Mutating a minibinder against a Streptomyces acetyltransferase

The target is an acetyltransferase from Streptomyces: MTSTFPDISISTERLVLRPFEEADIPALADMMNDESVIAWTRAPYPYNLADARDQALRLAPAERTTGRGIVFAVAEFLTQRLVGIVHLRNTDWRLLATEASYIVAHWARGEGYASESVLAVARWLFQDQKFERLELRTAAGNTAAQQVAQKVGCISEGVLRHAWIARTQTEDGGWTDLRTDLIVWSLLAEDLDGAPDRISGPDGFGVYPSYSDWG

The starting binder has 71 residues: SEAEKQKKVINILLEYVKFLIPDIPQEELDEFKEEFAEIVEEYKGDEEGLDAKRKELSKELRAFKIEYYKR

Predicted complex (target, then binder):
Amino acid sequence: MTSTFPDISISTERLVLRPFEEADIPALADMMNDESVIAWTRAPYPYNLADARDQALRLAPAERTTGRGIVFAVAEFLTQRLVGIVHLRNTDWRLLATEASYIVAHWARGEGYASESVLAVARWLFQDQKFERLELRTAAGNTAAQQVAQKVGCISEGVLRHAWIARTQTEDGGWTDLRTDLIVWSLLAEDLDGAPDRISGPDGFGVYPSYSDWG
Amino acid sequence: SEAEKQKKVINILLEYVKFLIPDIPQEELDEFKEEFAEIVEEYKGDEEGLDAKRKELSKELRAFKIEYYKR
């Protein structure tokens, strides 16, 4: 039997982290077409409704059922408006370790949603799933994503040289690949002792799901 | 249907109250249900207005939680 995360939702005072629903699909497509998402992820661009539908209804559920991880749609609790994604991936069930990536929708930035979401997932991982380690990986040029890691209380463990391919915009409005370093961050249960349930203030944004295995 | 949409919004609001105050007496939860039903009916056909009202309610319910536990 393959180890898998349970099919669950996680709530905070402002957010519900839940499976994608069909109603999320238009907002997901809009979220993924943002310049920050194009720059820092390997998601296809332009990102159309068919891509969003495939992600929400096939690839995200498969991430959980295959045991690779779990994908949370991040929605405002009361309105159910989609505001982000938290994706756990590359899960090692022997080590009880996994890697988080996250995106905050451009219409929802500055509300602290990224750190609130990551902290909620981390507490769930350590307390409910008894995990030992959570990793974040951030591109060296993506200072907003690095600020989220710092706000959450992650510890920088080093740099993976030339370990990612981001994108940069050309003068004609197109995009071209840009090789970059990754910073590796870790978080353990002990790092959260005494931490607040959320961190006030503006959040960074921009994350990168795996371009080849976003499902 | 409109009735199904209203029920969904009311249920989400009630779930939020129960999330904020897990030990809330059923009598008080029933009072919230009646209030939420009136609000949702007031905004019938006005989805943008209802969304704004739900964000306002979020702030009010969080303030209510603080006062509830000061007793």

The site centres on two target loops, one around Glu13 and the other running from Phe77 to Arg81. The binder meets them with helices 1 and 3. All structures and binding outcomes here are computed, and none has been measured. Each design mutates the incumbent, the best design so far, and is compared with it.

On helix 3, binder Arg54 lies against target Leu78 and Thr79 and hydrogen-bonds to the Leu78 backbone. What does R54F do?

Prediction: The modelled interface holds about level, and the incumbent stays. Phenylalanine touches both residues without the hydrogen bond, while binder Asp51 gains contact with Thr79. Packing may offset the lost bond.

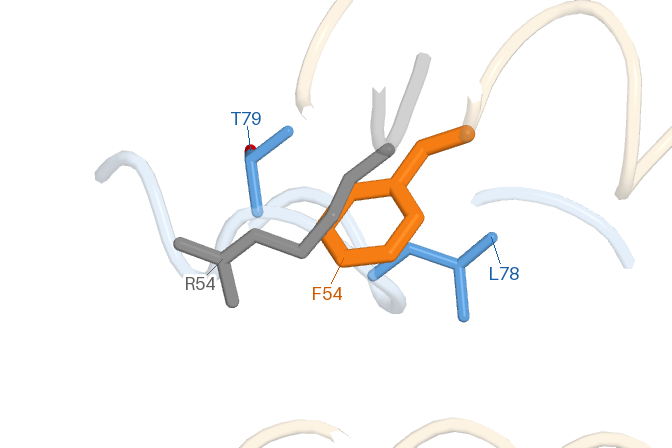
R54F beside target Leu78 and Thr79, with the old side chain gray, the new one orange and target residues blue. The close-ups each come from a single predicted structure, whose polar contacts are dashed; the text counts only contacts that most of the models share.

What about a larger ring against the same two residues, with R54W?

Prediction: This design comes out behind, with no reliable placement on the target. Tryptophan may be too bulky here.

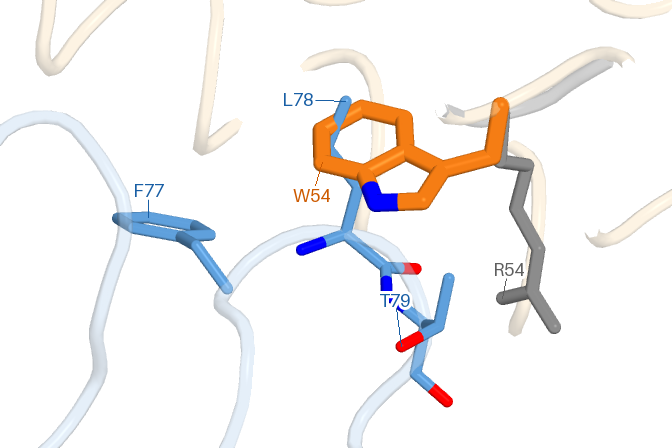
R54W overlaid on the earlier pose, near target Phe77, Leu78 and Thr79.

On helix 1, binder Tyr16 touches target Glu13, Phe77 and Leu78 and hydrogen-bonds to the Glu13 backbone. Binder Ser58, on helix 3, also touches Leu78. How do Y16F and S58T fare together?

Prediction: The pair is predicted to weaken binding. The pose is uncertain, and either the missing hydroxyl or threonine's added branch could be responsible.

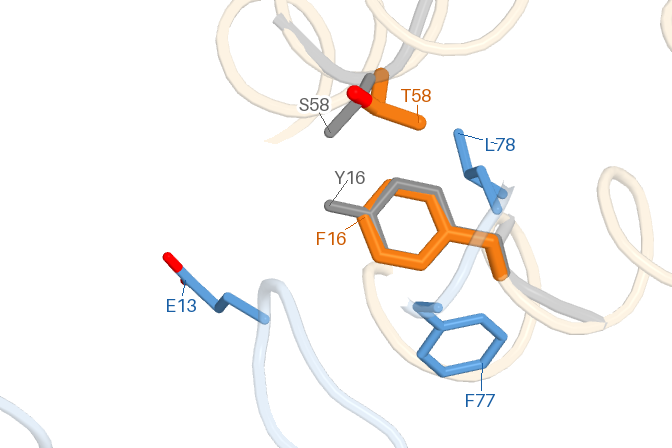
Y16F and S58T overlaid on the earlier pose, near target Glu13, Phe77 and Leu78.

Further along helix 3, binder Arg62 rests against target Glu13, and binder Lys65 forms a salt bridge with it. What follows from R62N with K65H?

Prediction: The result is a poorer predicted binder with no dependable pose. Removing positive charge beside a glutamate is a plausible cause.

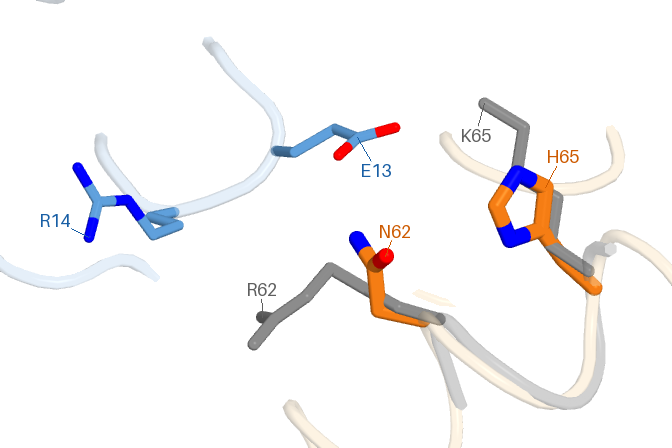
R62N and K65H overlaid on the earlier pose, near target Glu13 and Arg14.

What if K65H, at that salt bridge, is paired with S58Y, where serine touches target Leu78?

Prediction: The modelled interface deteriorates, and its contacts cannot be trusted. Histidine is mostly uncharged and tyrosine adds bulk, so either might contribute.

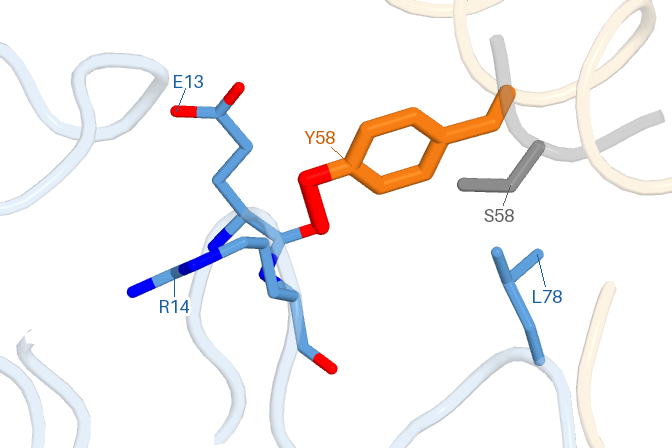
S58Y near target Glu13, Arg14 and Leu78.

What happens when K65I alone replaces the lysine paired with target Glu13?

Prediction: Binding is predicted to weaken, and no clear pose emerges. Isoleucine cannot form a salt bridge, which suggests that the charge pair matters.

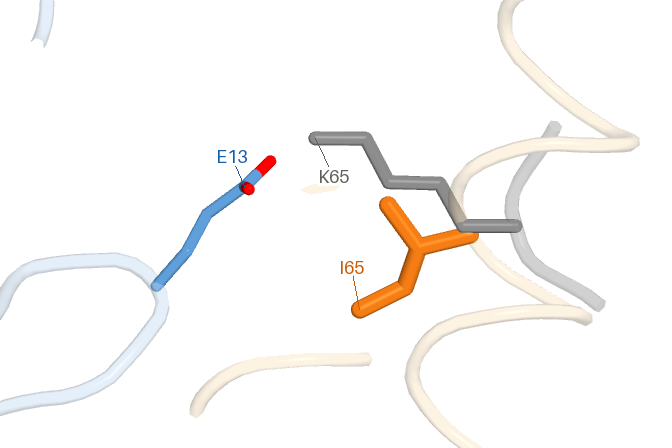
K65I overlaid on the earlier pose, near target Glu13.

On helix 3, binder Asp51 only grazes target Thr79, while binder Arg54 meets Leu78 and Thr79. How does the site respond to D51V with R54L?

Prediction: The modelled interface improves greatly, and this design becomes the incumbent. Val51 rests against target Arg81, Leu54 keeps the packing without the backbone bond, and binder Arg62 reaches target Arg14. Compact nonpolar side chains probably suit this loop's exposed carbon atoms, though neither mutation can be credited alone.

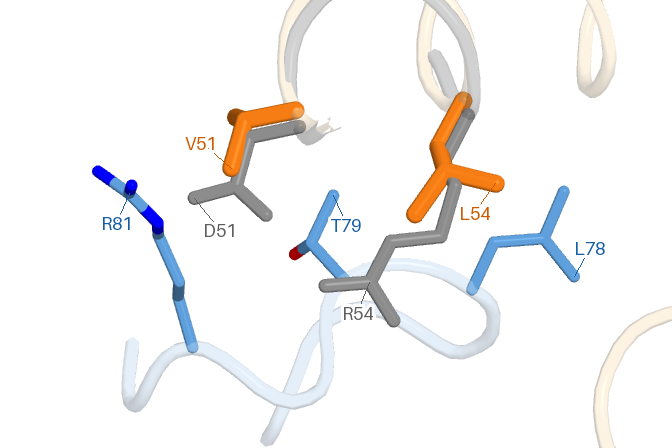
D51V and R54L beside target Leu78, Thr79 and Arg81.

Binder Ile12, on helix 1, touches target Phe77 and Leu78. Binder Arg62 now touches target Arg14, near the like charge of target Arg198. What comes of I12V with R62A?

Prediction: The design comes out far behind. Val12 keeps both partners, but Ala62 has no stable contact, and binder Val51 loses target Arg81. Shorter side chains may leave the interface underfilled.

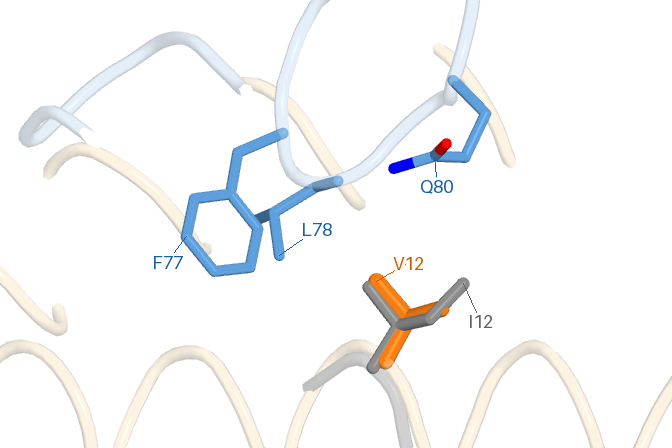
I12V beside target Phe77, Leu78 and Gln80.

What does Y16F do alone, removing the hydroxyl that bonds to the backbone of target Glu13?

Prediction: It is predicted to bind much more weakly. The ring keeps its neighbours, but the hydrogen bond goes, as does binder Val51's contact with target Arg81. A wholly nonpolar ring may seat the binder differently.

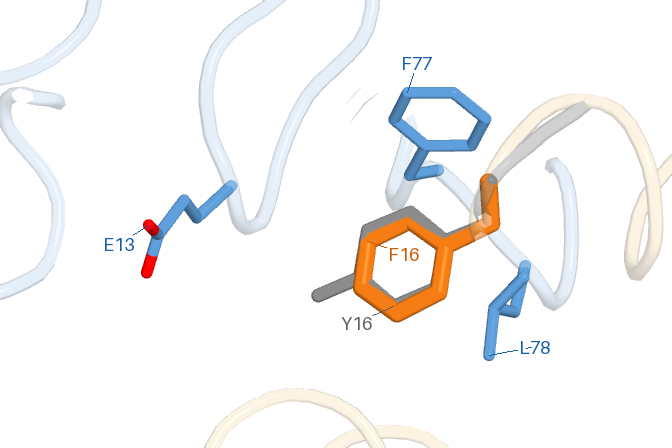
Y16F near target Glu13, Phe77 and Leu78, with the old binder overlaid on the new pose.

Binder Leu20, on helix 1, leans on target Glu13. How does L20Y compare?

Prediction: The modelled interface deteriorates sharply. Tyr20 hydrogen-bonds to Glu13, binder Arg62 forms a salt bridge there, and binder Glu15 meets target Phe77. However, binder Leu13, Tyr16 and Val51 lose packing against target Leu78, Glu13 and Arg81, respectively. Those losses apparently outweigh the gains.

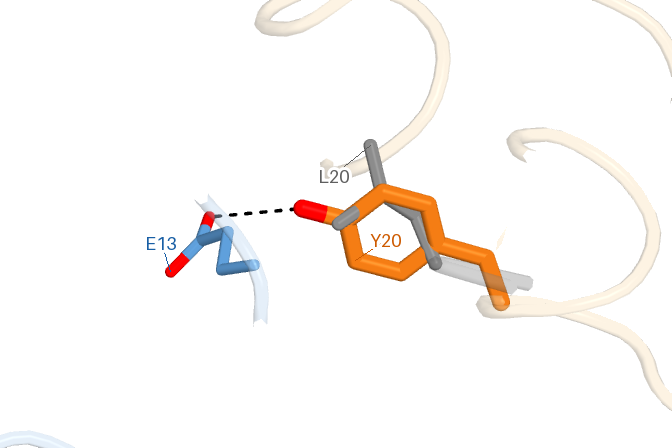
L20Y beside target Glu13.

Binder Leu54 covers target Leu78 and Thr79. What is the effect of L54G?

Prediction: This is a far poorer predicted binder, without a reliable pose. Glycine removes the side chain and tends to loosen helices, and both effects may count.

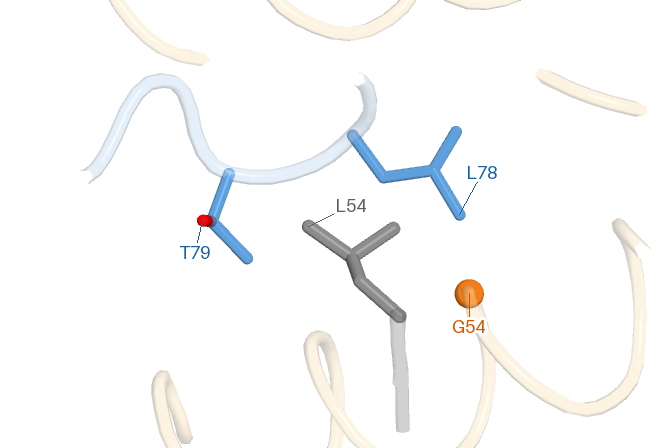
L54G near target Leu78 and Thr79.

Binder Phe19, on helix 1, spans target Ser11, Thr12, Glu13 and Phe77, while binder Ser58 now just brushes Leu78. What do F19Y and S58W bring?

Prediction: Together they are predicted to weaken binding greatly. Tyr19 adds a bond to the Glu13 backbone, Trp58 meets target Arg14 and Leu78, and binder Arg62 pairs with Glu13. Yet binder Tyr16, Val51 and Leu54 each lose some packing, so the added bulk may displace the helices.

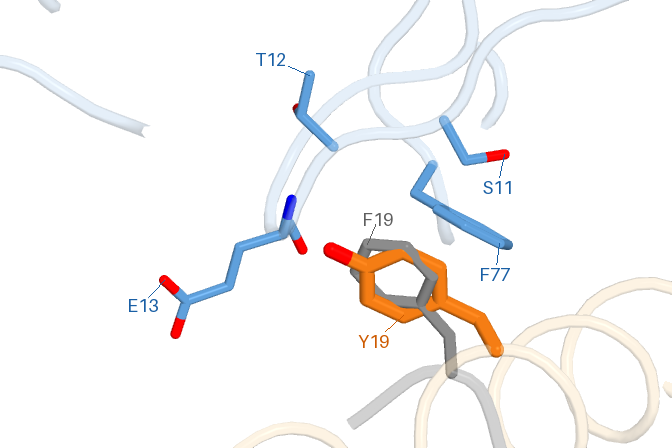
F19Y beside target Ser11, Thr12, Glu13 and Phe77.

What if R62Y replaces the binder arginine that touches target Arg14 and lies near target Arg198?

Prediction: The design falls far behind. Tyr62 touches and hydrogen-bonds to target Glu13 instead of meeting Arg14, and binder Val51 loses target Arg81. Arginine's reach and charge may be worth more than relief from repulsion.

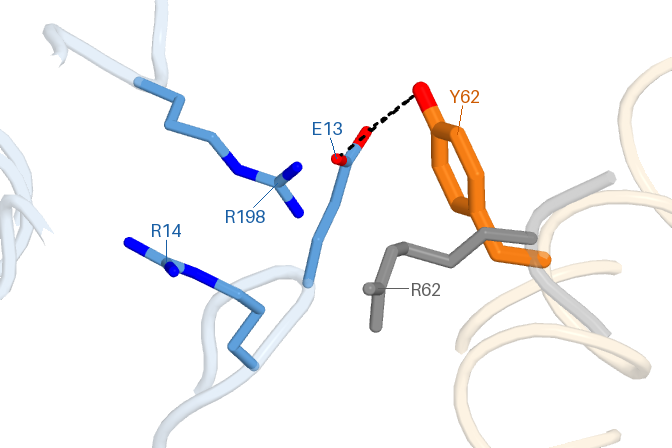
R62Y near target Glu13, Arg14 and Arg198.

How does F19D fare, putting an acid where the binder's ring spans target Ser11 to Glu13 and Phe77?

Prediction: Predicted binding is much weaker, and the placement is uncertain. Aspartate probably sacrifices aromatic packing and may repel Glu13.

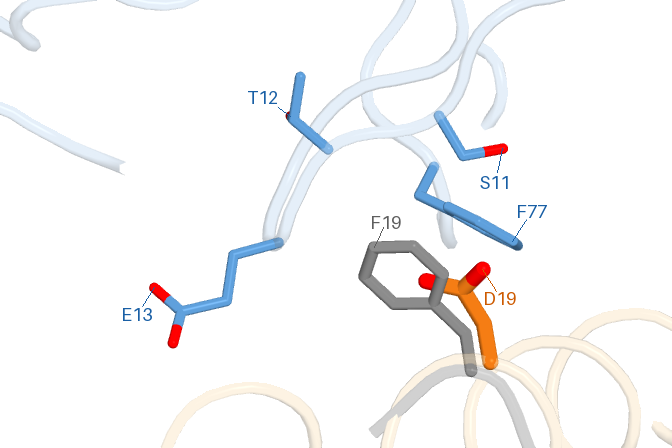
F19D near target Ser11, Thr12, Glu13 and Phe77.

And L54E, where the binder's leucine covers target Leu78 and Thr79?

Prediction: The modelled interface deteriorates severely, leaving no trustworthy pose. Burying a carboxylate against leucine is likely to be costly.

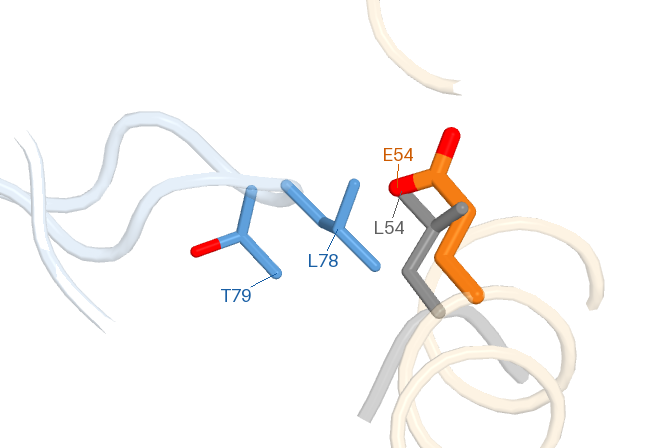
L54E near target Leu78 and Thr79.

Binder Lys55, on helix 3, scarcely reaches target Glu76 and Thr79. What does K55R change?

Prediction: It is predicted to bind more tightly and becomes the incumbent. Arg55 forms a salt bridge with Glu76, on a target strand, despite the like charge of target Arg81 nearby. Binder Glu47 and Glu48 now pair with Arg81, and binder Val51 gains Thr79. Arginine's longer reach may help organize this network.

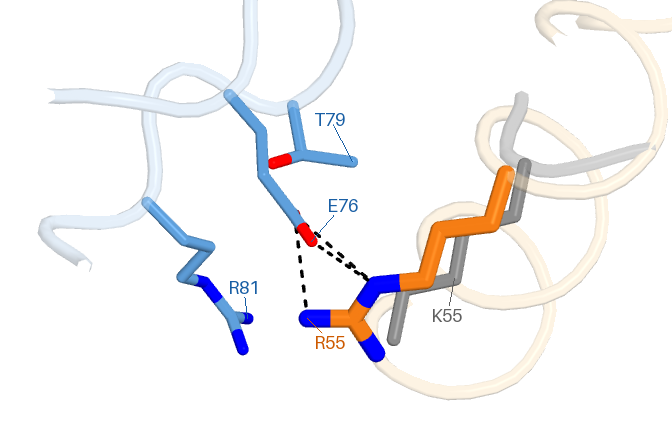
K55R beside target Glu76, Thr79 and Arg81.

In this incumbent, binder Arg62 lies against target Glu13 and Arg14. Where does R62V leave the design?

Prediction: It comes out behind. Val62 only skims Glu13 and is probably too short to span the gap.

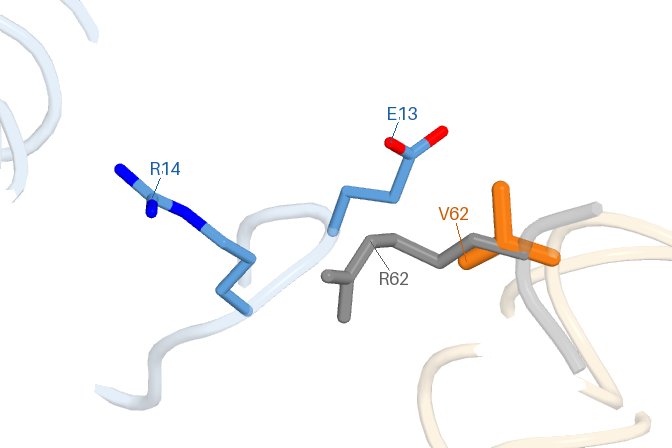
R62V near target Glu13 and Arg14.

Binder Tyr16 still touches target Glu13, Phe77 and Leu78 and bonds to the Glu13 backbone. What happens with Y16S?

Prediction: Predicted binding is essentially unchanged, and the incumbent stays. Ser16 touches only Phe77, which binder Glu15 now also meets. The contacts do not explain why serine is tolerated when phenylalanine, in an earlier incumbent, is not.

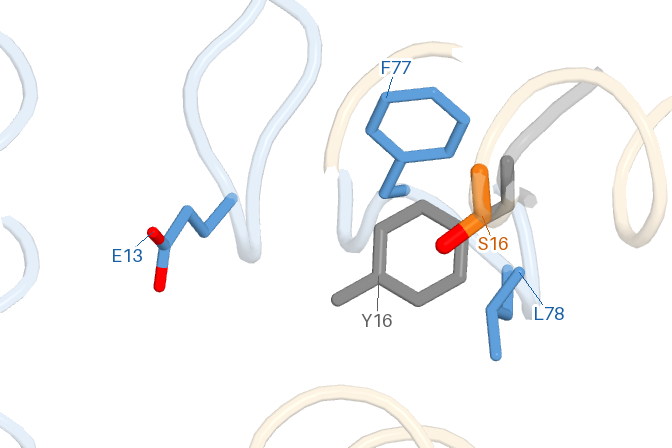
Y16S near target Glu13, Phe77 and Leu78.

The best design carries D51V, R54L and K55R and is a far better predicted binder than the start: SEAEKQKKVINILLEYVKFLIPDIPQEELDEFKEEFAEIVEEYKGDEEGLVAKLRELSKELRAFKIEYYKR

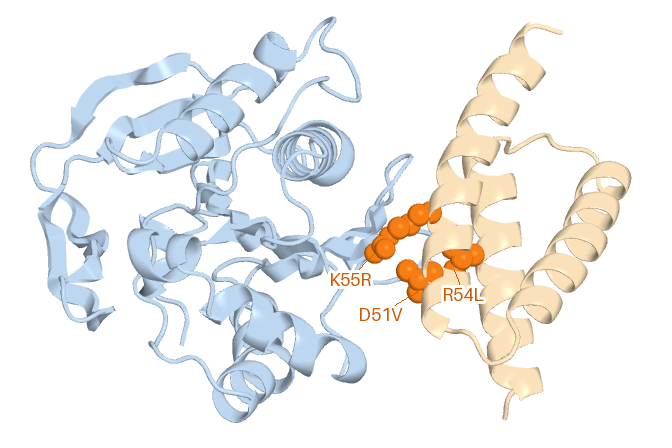
The final complex, with the target pale blue, the binder pale orange and the side chains from D51V, R54L and K55R as orange spheres.

What, then, does this target want? Against its Leu78, Thr79 and Arg81, the predictions favor compact nonpolar side chains, namely binder Val51 and Leu54 together. Tryptophan, glycine and glutamate at position 54 are disfavored. Beside this patch, they favor binder Arg55 reaching target Glu76, with binder Glu47 and Glu48 pairing with Arg81. Near target Glu13, they favor the long, positive side chains of binder Arg62 and Lys65.

On helix 1, the favored design keeps binder Ile12, Leu13, Phe19 and Leu20 as a nonpolar face across both loops. Position 16 accepts tyrosine or serine, but fares poorly with phenylalanine. The predictions also argue against an acid at 19, a tyrosine at 20, and new polar contacts that come at the expense of existing packing.